# Substitutions in an antibody Fv against a Bacteroidota GIY-YIG domain-containing protein

Target: MLSYYVYILKCADNSYYIGITNDLDRRIIEHSTGFNRNCYTFKRRPLKLEFQQEFNDVLEAIYFEKKLKGWTRAKKEALVKGDFDRIKILSECKNETHHKNISK

Starting Fv (VH and VL, each numbered sequentially): VH: QVQLQQSGPEVVKPGASVKMSCKASGYTFTDYSMHWVRQKPGQGLDWIGYIDPADGFTDYDEKFKGKATLTSDTSTSTAYMELSSLRSEDTAVYYCARRNGEGEDYLALEYWGQGTLVTVSS VL: DIVMTQSPDSLAVSLGERVTMNCKSSQSLLGEISKINDLAWYQQKPGQSPKLLIYWGSTRFSGVPDRFSGSGSGTDFTLTISSVQAEDVAVYYCQQLFSGYTFGGGTKLEIK

Predicted structure:
Amino acid sequence: MLSYYVYILKCADNSYYIGITNDLDRRIIEHSTGFNRNCYTFKRRPLKLEFQQEFNDVLEAIYFEKKLKGWTRAKKEALVKGDFDRIKILSECKNETHHKNISK
Amino acid sequence: QVQLQQSGPEVVKPGASVKMSCKASGYTFTDYSMHWVRQKPGQGLDWIGYIDPADGFTDYDEKFKGKATLTSDTSTSTAYMELSSLRSEDTAVYYCARRNGEGEDYLALEYWGQGTLVTVSS
Amino acid sequence: DIVMTQSPDSLAVSLGERVTMNCKSSQSLLGEISKINDLAWYQQKPGQSPKLLIYWGSTRFSGVPDRFSGSGSGTDFTLTISSVQAEDVAVYYCQQLFSGYTFGGGTKLEIK
């Protein structure tokens, strides 16, 4: 049974990189050593692995990776810190922000 | 319905600064990053940078660092760009554009403002 | 950083003709596992802001006419208009969203 990993690296510029792989240990080494000079993370080293999640279904892994790539940095940071209340607050902010923006 | 309404045209002198706005409506402002794009007269599109309104995080293309400053005001759902030390070559239309975000599985600049013309008279 | 190169710079065609234009990236935009290309196409008509046409290299955005199609993968992408209409006069831009947000230089489409 093959495993797939979705992971988050915190970059030196405080951005977050979202990746997906079937061999997380090798992939982290490749990022750290600059194996791919054209990768987003190459000029943003040092990197820190901040989150990983294992999947045994590749379609679930792809869905999760694409979901995370669509998140704002604030949501990625909340996930990395394990702050699920913050993630809910960020999702619920649309009611408060929308309320304040209507008819003023 | 998603709408991005940009501030009106500016005519400024060399050396001045200008701050333009992009007011968002029809969606939750803090759920999506706001991008800025420059288009010089008769030329193509240059990506400037983006802001994450939820935490204020910004990222810039290298050639705009020190030139552009992105901010936002979540209480008014408005993104701002300030351009400093303007020169004639900064004369351009400046667009805001919202990237797709949470709940969507593709990446693109889906919605664009109408653009703000900045003219730097020499 | 990723360099995006579009060709040709401009072309002029008759109404109803099939048109192709190309976009080349300096590195692959294909997700190794997802098999998805992070490439978008935009149309900018004279005097207007850009509009999204295609995402993922080949998927039409909502409301985009069927005559527009995207193809290609990795480093080479093509936008095709199967039967050019007068309202298709525009500059077309590709953009990579794989690592950064770089635009190509654009291809200007004119009607003869």

None of these antibodies was made or assayed, so all structures and binding effects below are computational predictions.

## Round 1: VL position 30

VL p.Leu30Val, in CDR-L1, scored level with the starting design, which remained the reference. Neither leucine nor the smaller valine made steady contact with the target. Nearby VL Ile33 stopped packing against target Thr21, at no apparent cost.

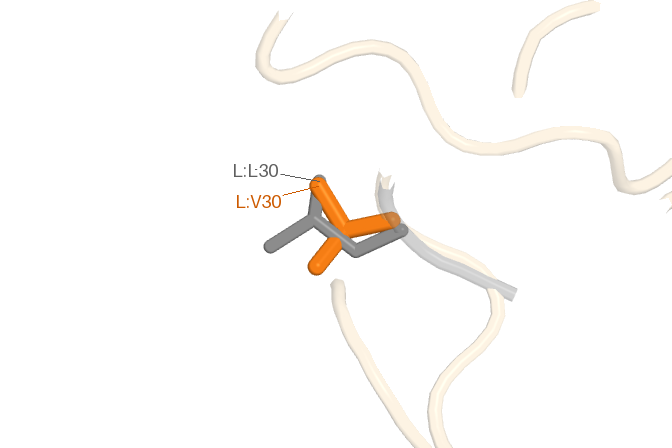
VL p.Leu30Val, with no target residue near enough to draw; close-ups show old side chains in gray, new ones in orange and target residues in blue. These views use one predicted model apiece and draw its polar contacts as dashes; the text follows the consensus of the predictions, so the two can differ.

## Round 2: VH position 52

VH p.Asp52Glu, in CDR-H2, was predicted to impair binding severely. The aspartate had rested on target Thr72 and hydrogen-bonded to the backbone of Arg73 and Ala74. Glutamate could not be modelled in a reliable complex. It preserved the charge but added a methylene group, suggesting that these bonds depended on precise geometry.

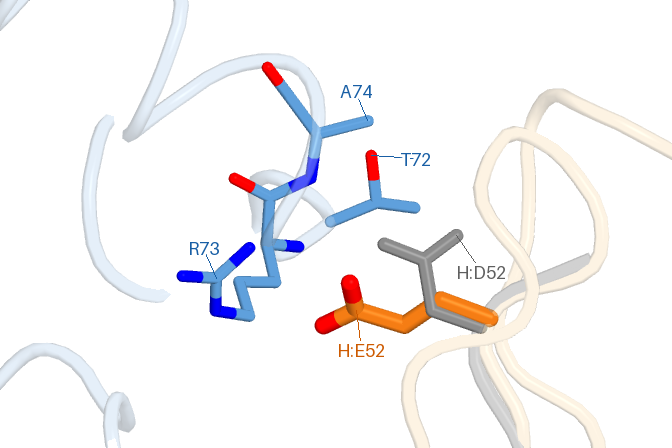
VH p.Asp52Glu overlaid on the reference pose, beside target Thr72, Arg73 and Ala74.

## Round 3: VH position 110

VH p.Glu110Tyr, in CDR-H3, scored above the reference and replaced it. Neither residue touched the target steadily. Elsewhere, VH Tyr106 began packing against target Lys66, while VH Arg99 lost its hydrogen bond to the Lys69 backbone and VL Ile33 left Ile62. The loop may have shifted, but the contacts did not clearly explain the gain.

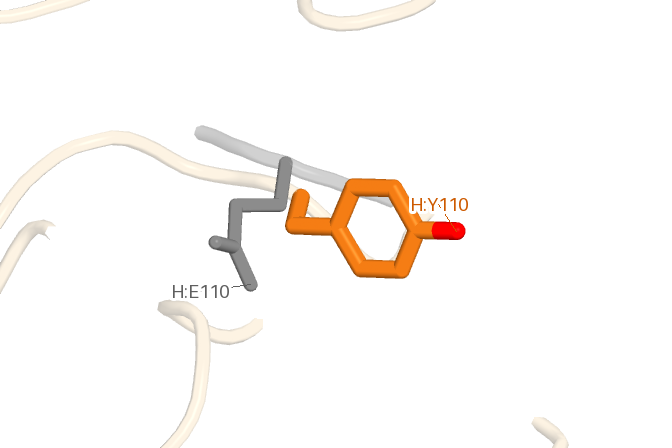
VH p.Glu110Tyr, with no target residue within drawing range.

## Round 4: VH position 59

VH p.Asp59Trp, in CDR-H2, was disfavored by the calculation. The aspartate had sat near the like-charged target Asp13, whereas tryptophan lay against Tyr40 and Arg44. Removing a repulsion and adding packing would ordinarily seem useful, so the contacts left this result unexplained.

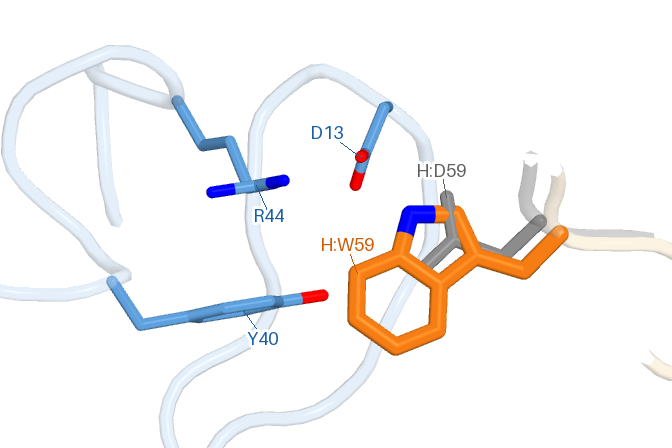
VH p.Asp59Trp with target Asp13, Tyr40 and Arg44.

## Round 5: VH position 57

VH p.Phe57Gln, also in CDR-H2, scored far below the reference. The phenyl ring had covered target Asn14, Ser15 and Arg73. Glutamine retained only Arg73, against which VH Asp52 now also packed. A flexible amide was probably a poor replacement for a flat ring bridging the target's strand and helix.

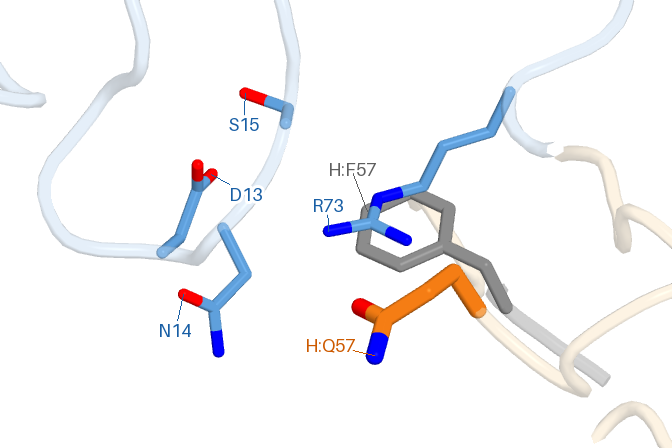
VH p.Phe57Gln with target Asp13, Asn14, Ser15 and Arg73.

## Round 6: VH position 104

VH p.Glu104Asp left predicted binding essentially unchanged and was not retained. Neither acid formed a lasting contact with the target, which may explain why this CDR-H3 position tolerated shortening.

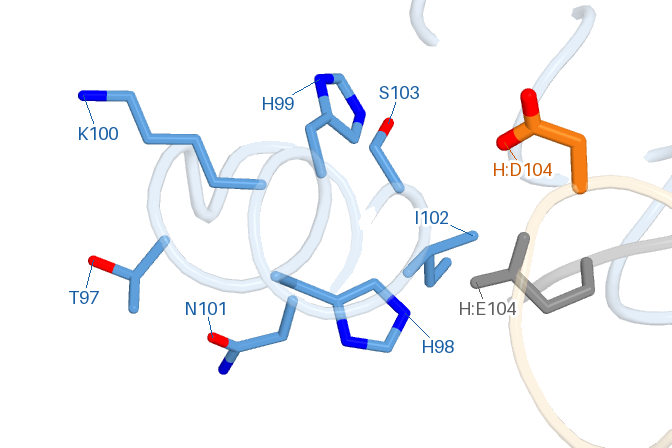
VH p.Glu104Asp with target residues Thr97 to Ser103.

## Round 7: VH position 55

VH p.Asp55Thr, in CDR-H2, was expected to hurt binding substantially. Threonine kept the packing on target Ala74 but gave up the salt bridge to Arg73. VH Asp52 shifted its packing from Thr72 to Arg73, and VH Tyr106 left Lys66. The salt bridge appeared to be worth more than relief from the nearby negative charge of target Glu77.

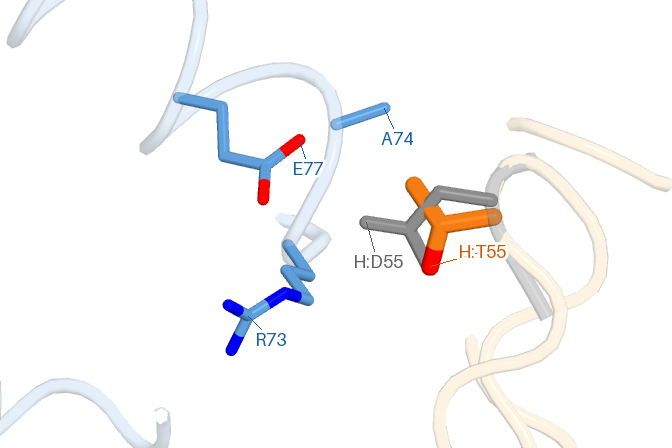
VH p.Asp55Thr with target Arg73, Ala74 and Glu77.

## Round 8: VL position 33

The calculation disfavored VL p.Ile33Val, in CDR-L1. Isoleucine had packed against target Tyr4, Ile20, Thr21 and Asn22, but valine no longer reached Asn22. VH Asp105 also replaced VH Tyr106 against target Lys66. The smaller side chain probably covered this patch of strands and adjoining loop less completely.

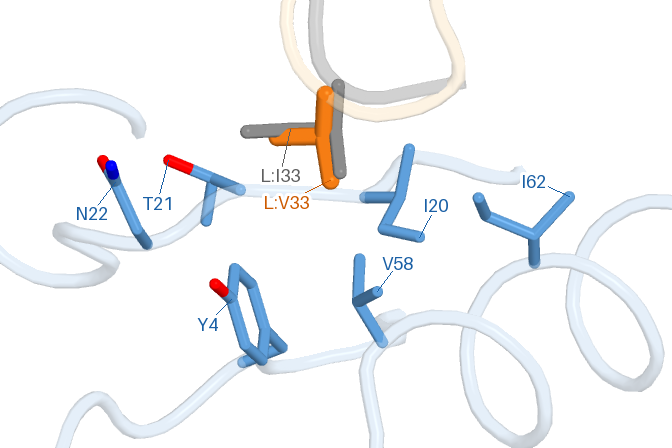
VL p.Ile33Val with target Tyr4, Ile20, Thr21, Asn22, Val58 and Ile62.

## Round 9: VH position 52

VH p.Asp52Asn scored far below the reference. As with glutamate, no trustworthy pose emerged to compare with aspartate's hold on target Thr72, Arg73 and Ala74. Asparagine preserved size without charge, and glutamate charge without size. The site therefore seemed to need both, as would suit a short carboxylate accepting hydrogen bonds from backbone amides.

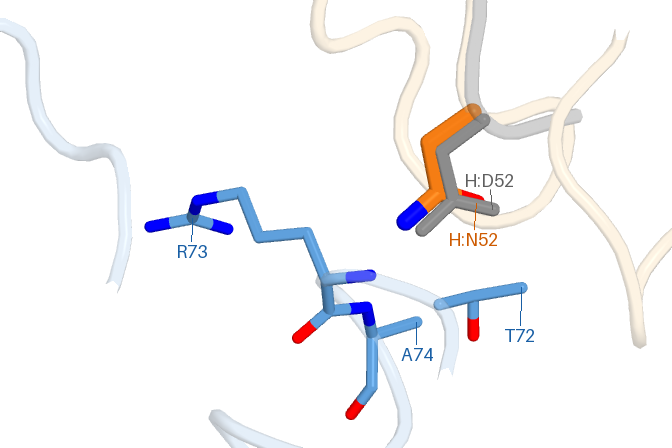
VH p.Asp52Asn overlaid on the reference pose, beside target Thr72, Arg73 and Ala74.

## Round 10: VH position 105

VH p.Asp105Leu, in CDR-H3, was predicted to improve binding and joined VH Tyr110 in the new reference. Aspartate had made no steady contact, whereas leucine settled against Tyr63, Lys66 and Lys67 on a target helix. Lysine has a long hydrocarbon stem, so even this basic surface plausibly offered hydrophobic packing.

The backbones of VH Asp31 and VL Phe98 also gained hydrogen bonds to target Lys75 and Lys69, respectively. VH Asp59 was no longer close to target Asp13, and VH Tyr106 left Lys66.

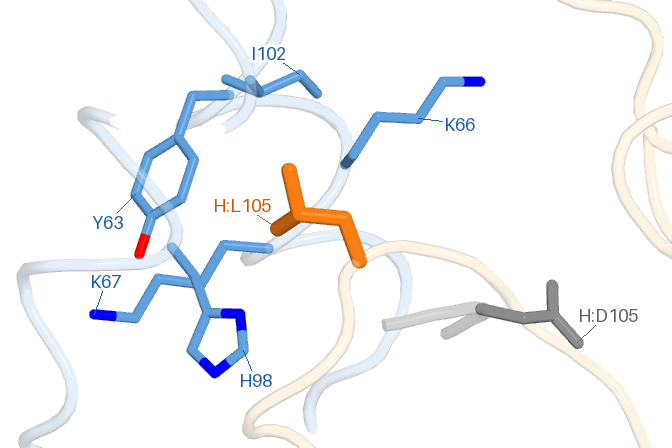
VH p.Asp105Leu, with the earlier binder overlaid on the new pose, beside target Tyr63, Lys66, Lys67, His98 and Ile102.

## Round 11: VL position 38

VL p.Asp38Phe, in CDR-L1, was strongly disfavored by the calculation. The aspartate had formed salt bridges with target Lys66 and Lys69, and the variant could not be placed with confidence. A bulky, neutral ring presumably could not stand in for an acid paired with the lysines' charged tips.

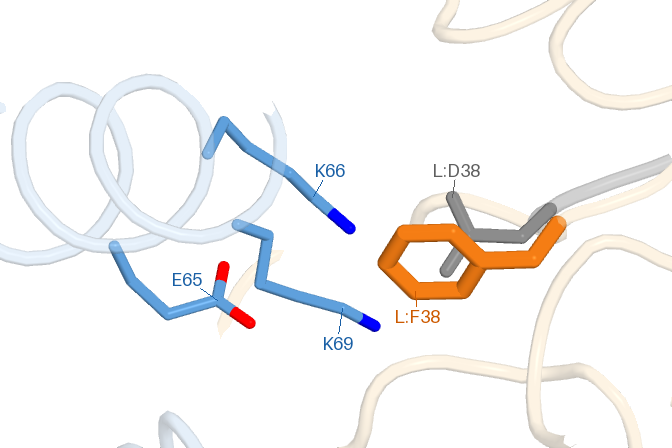
VL p.Asp38Phe overlaid on the reference pose, beside target Glu65, Lys66 and Lys69.

## Round 12: VH position 32

VH p.Tyr32Asp, in CDR-H1, was expected to hurt binding. Both residues only grazed target Thr72, yet Lys69 lost its salt bridge with VL Asp38 and its hydrogen bond with the VL Phe98 backbone. The tyrosine may have supported the interface indirectly.

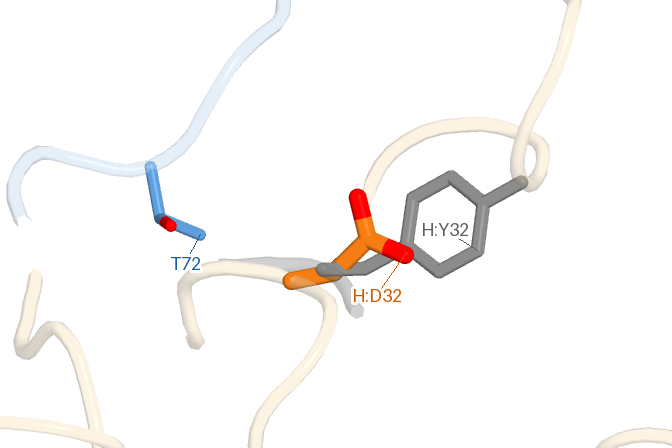
VH p.Tyr32Asp with target Thr72.

## Round 13: VL position 34

VL p.Ser34Lys, in CDR-L1, was predicted to impair binding greatly. Serine had fitted against target Ile62, while lysine yielded no dependable model of the complex. A long, charged side chain may have been hard to accommodate against this helix.

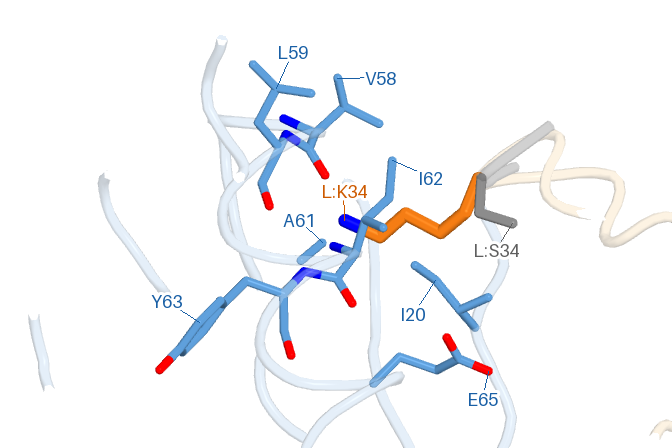
VL p.Ser34Lys overlaid on the reference pose, beside target Ile20, Val58, Leu59, Ala61, Ile62, Tyr63 and Glu65.

## Round 14: VL position 33

VL p.Ile33Tyr scored about the same as the reference, so isoleucine stayed. Tyrosine kept the packing on target Tyr4, Ile20 and Thr21, extended it to Asn22 and Ile62, and hydrogen-bonded to Asn22, including its backbone. The lost bond between the VL Phe98 backbone and target Lys69 may have offset these additions. Together with valine, this suggested that the position tolerated enlargement better than shrinkage.

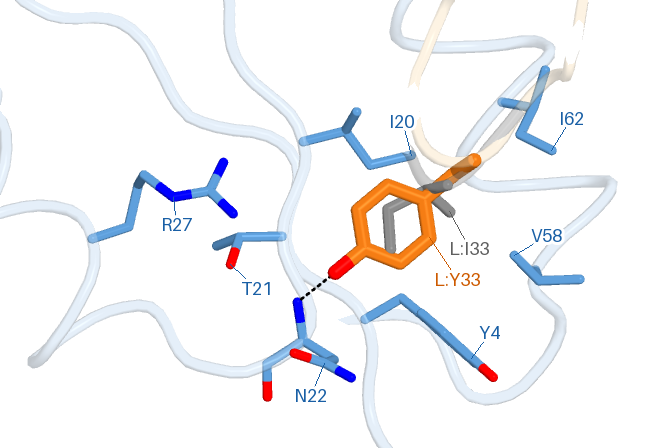
VL p.Ile33Tyr with target Tyr4, Ile20, Thr21, Asn22, Arg27, Val58 and Ile62.

## Round 15: VL position 34

VL p.Ser34Gln scored well below the reference, a large loss. Whereas serine had touched only target Ile62, glutamine also reached Ile20, Glu65 and Lys66, hydrogen-bonding to Glu65. However, VL Glu32 lost its salt bridge to target Arg27. Since neutral glutamine and charged lysine were both disfavored, size was the likelier problem, perhaps because it displaced the loop.

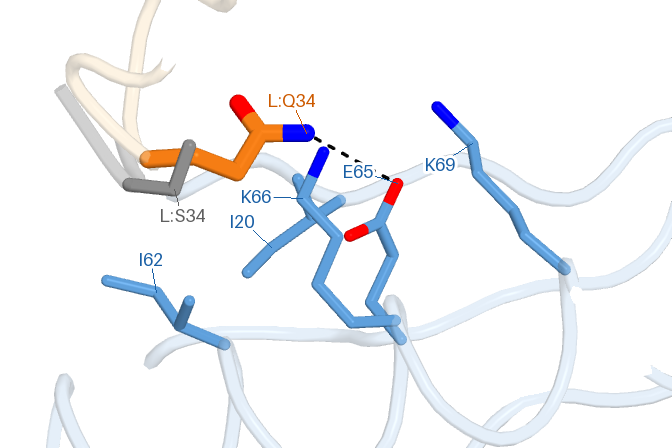
VL p.Ser34Gln with target Ile20, Ile62, Glu65, Lys66 and Lys69.

## The final design and the target's preferences

The best design carried VH p.Asp105Leu + p.Glu110Tyr. It scored far above the starting Fv, and its interface was modelled with confidence.

Final Fv: VH: QVQLQQSGPEVVKPGASVKMSCKASGYTFTDYSMHWVRQKPGQGLDWIGYIDPADGFTDYDEKFKGKATLTSDTSTSTAYMELSSLRSEDTAVYYCARRNGEGELYLALYYWGQGTLVTVSS VL: DIVMTQSPDSLAVSLGERVTMNCKSSQSLLGEISKINDLAWYQQKPGQSPKLLIYWGSTRFSGVPDRFSGSGSGTDFTLTISSVQAEDVAVYYCQQLFSGYTFGGGTKLEIK

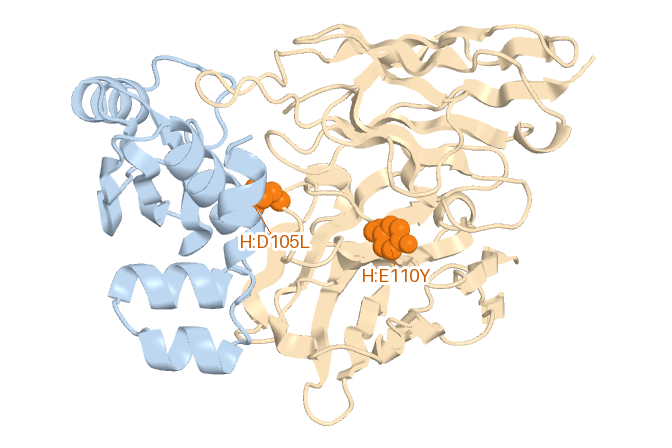
The final complex, with the target in pale blue, the Fv in pale orange and side chains differing from the start as orange spheres.

The predictions favored acids facing the target's basic helices: VH Asp52 at the Arg73 backbone, VH Asp55 at its side chain, and VL Asp38 at Lys66 and Lys69. Salt bridges from VH Glu102 to target Lys75 and from VL Glu32 to target Arg27 were also present, although neither acid was varied.

For packing, the calculation favored an aromatic ring at VH 57 over target Ser15 and Arg73, and leucine at VH 105 against Tyr63, Lys66 and Lys67. It preferred isoleucine or tyrosine at VL 33, over target Tyr4, Ile20 and Thr21, and the small serine at VL 34, beside Ile62. Tyrosines at VH 32 and 110 were favored over acids despite little or no direct contact.

The changes to avoid, on these predictions, were neutralizing the anchoring aspartates, lengthening VH 52, removing the ring at VH 57, shrinking VL 33, and placing long side chains at VL 34 or tryptophan at VH 59. Additional contacts alone were not enough to improve predicted binding.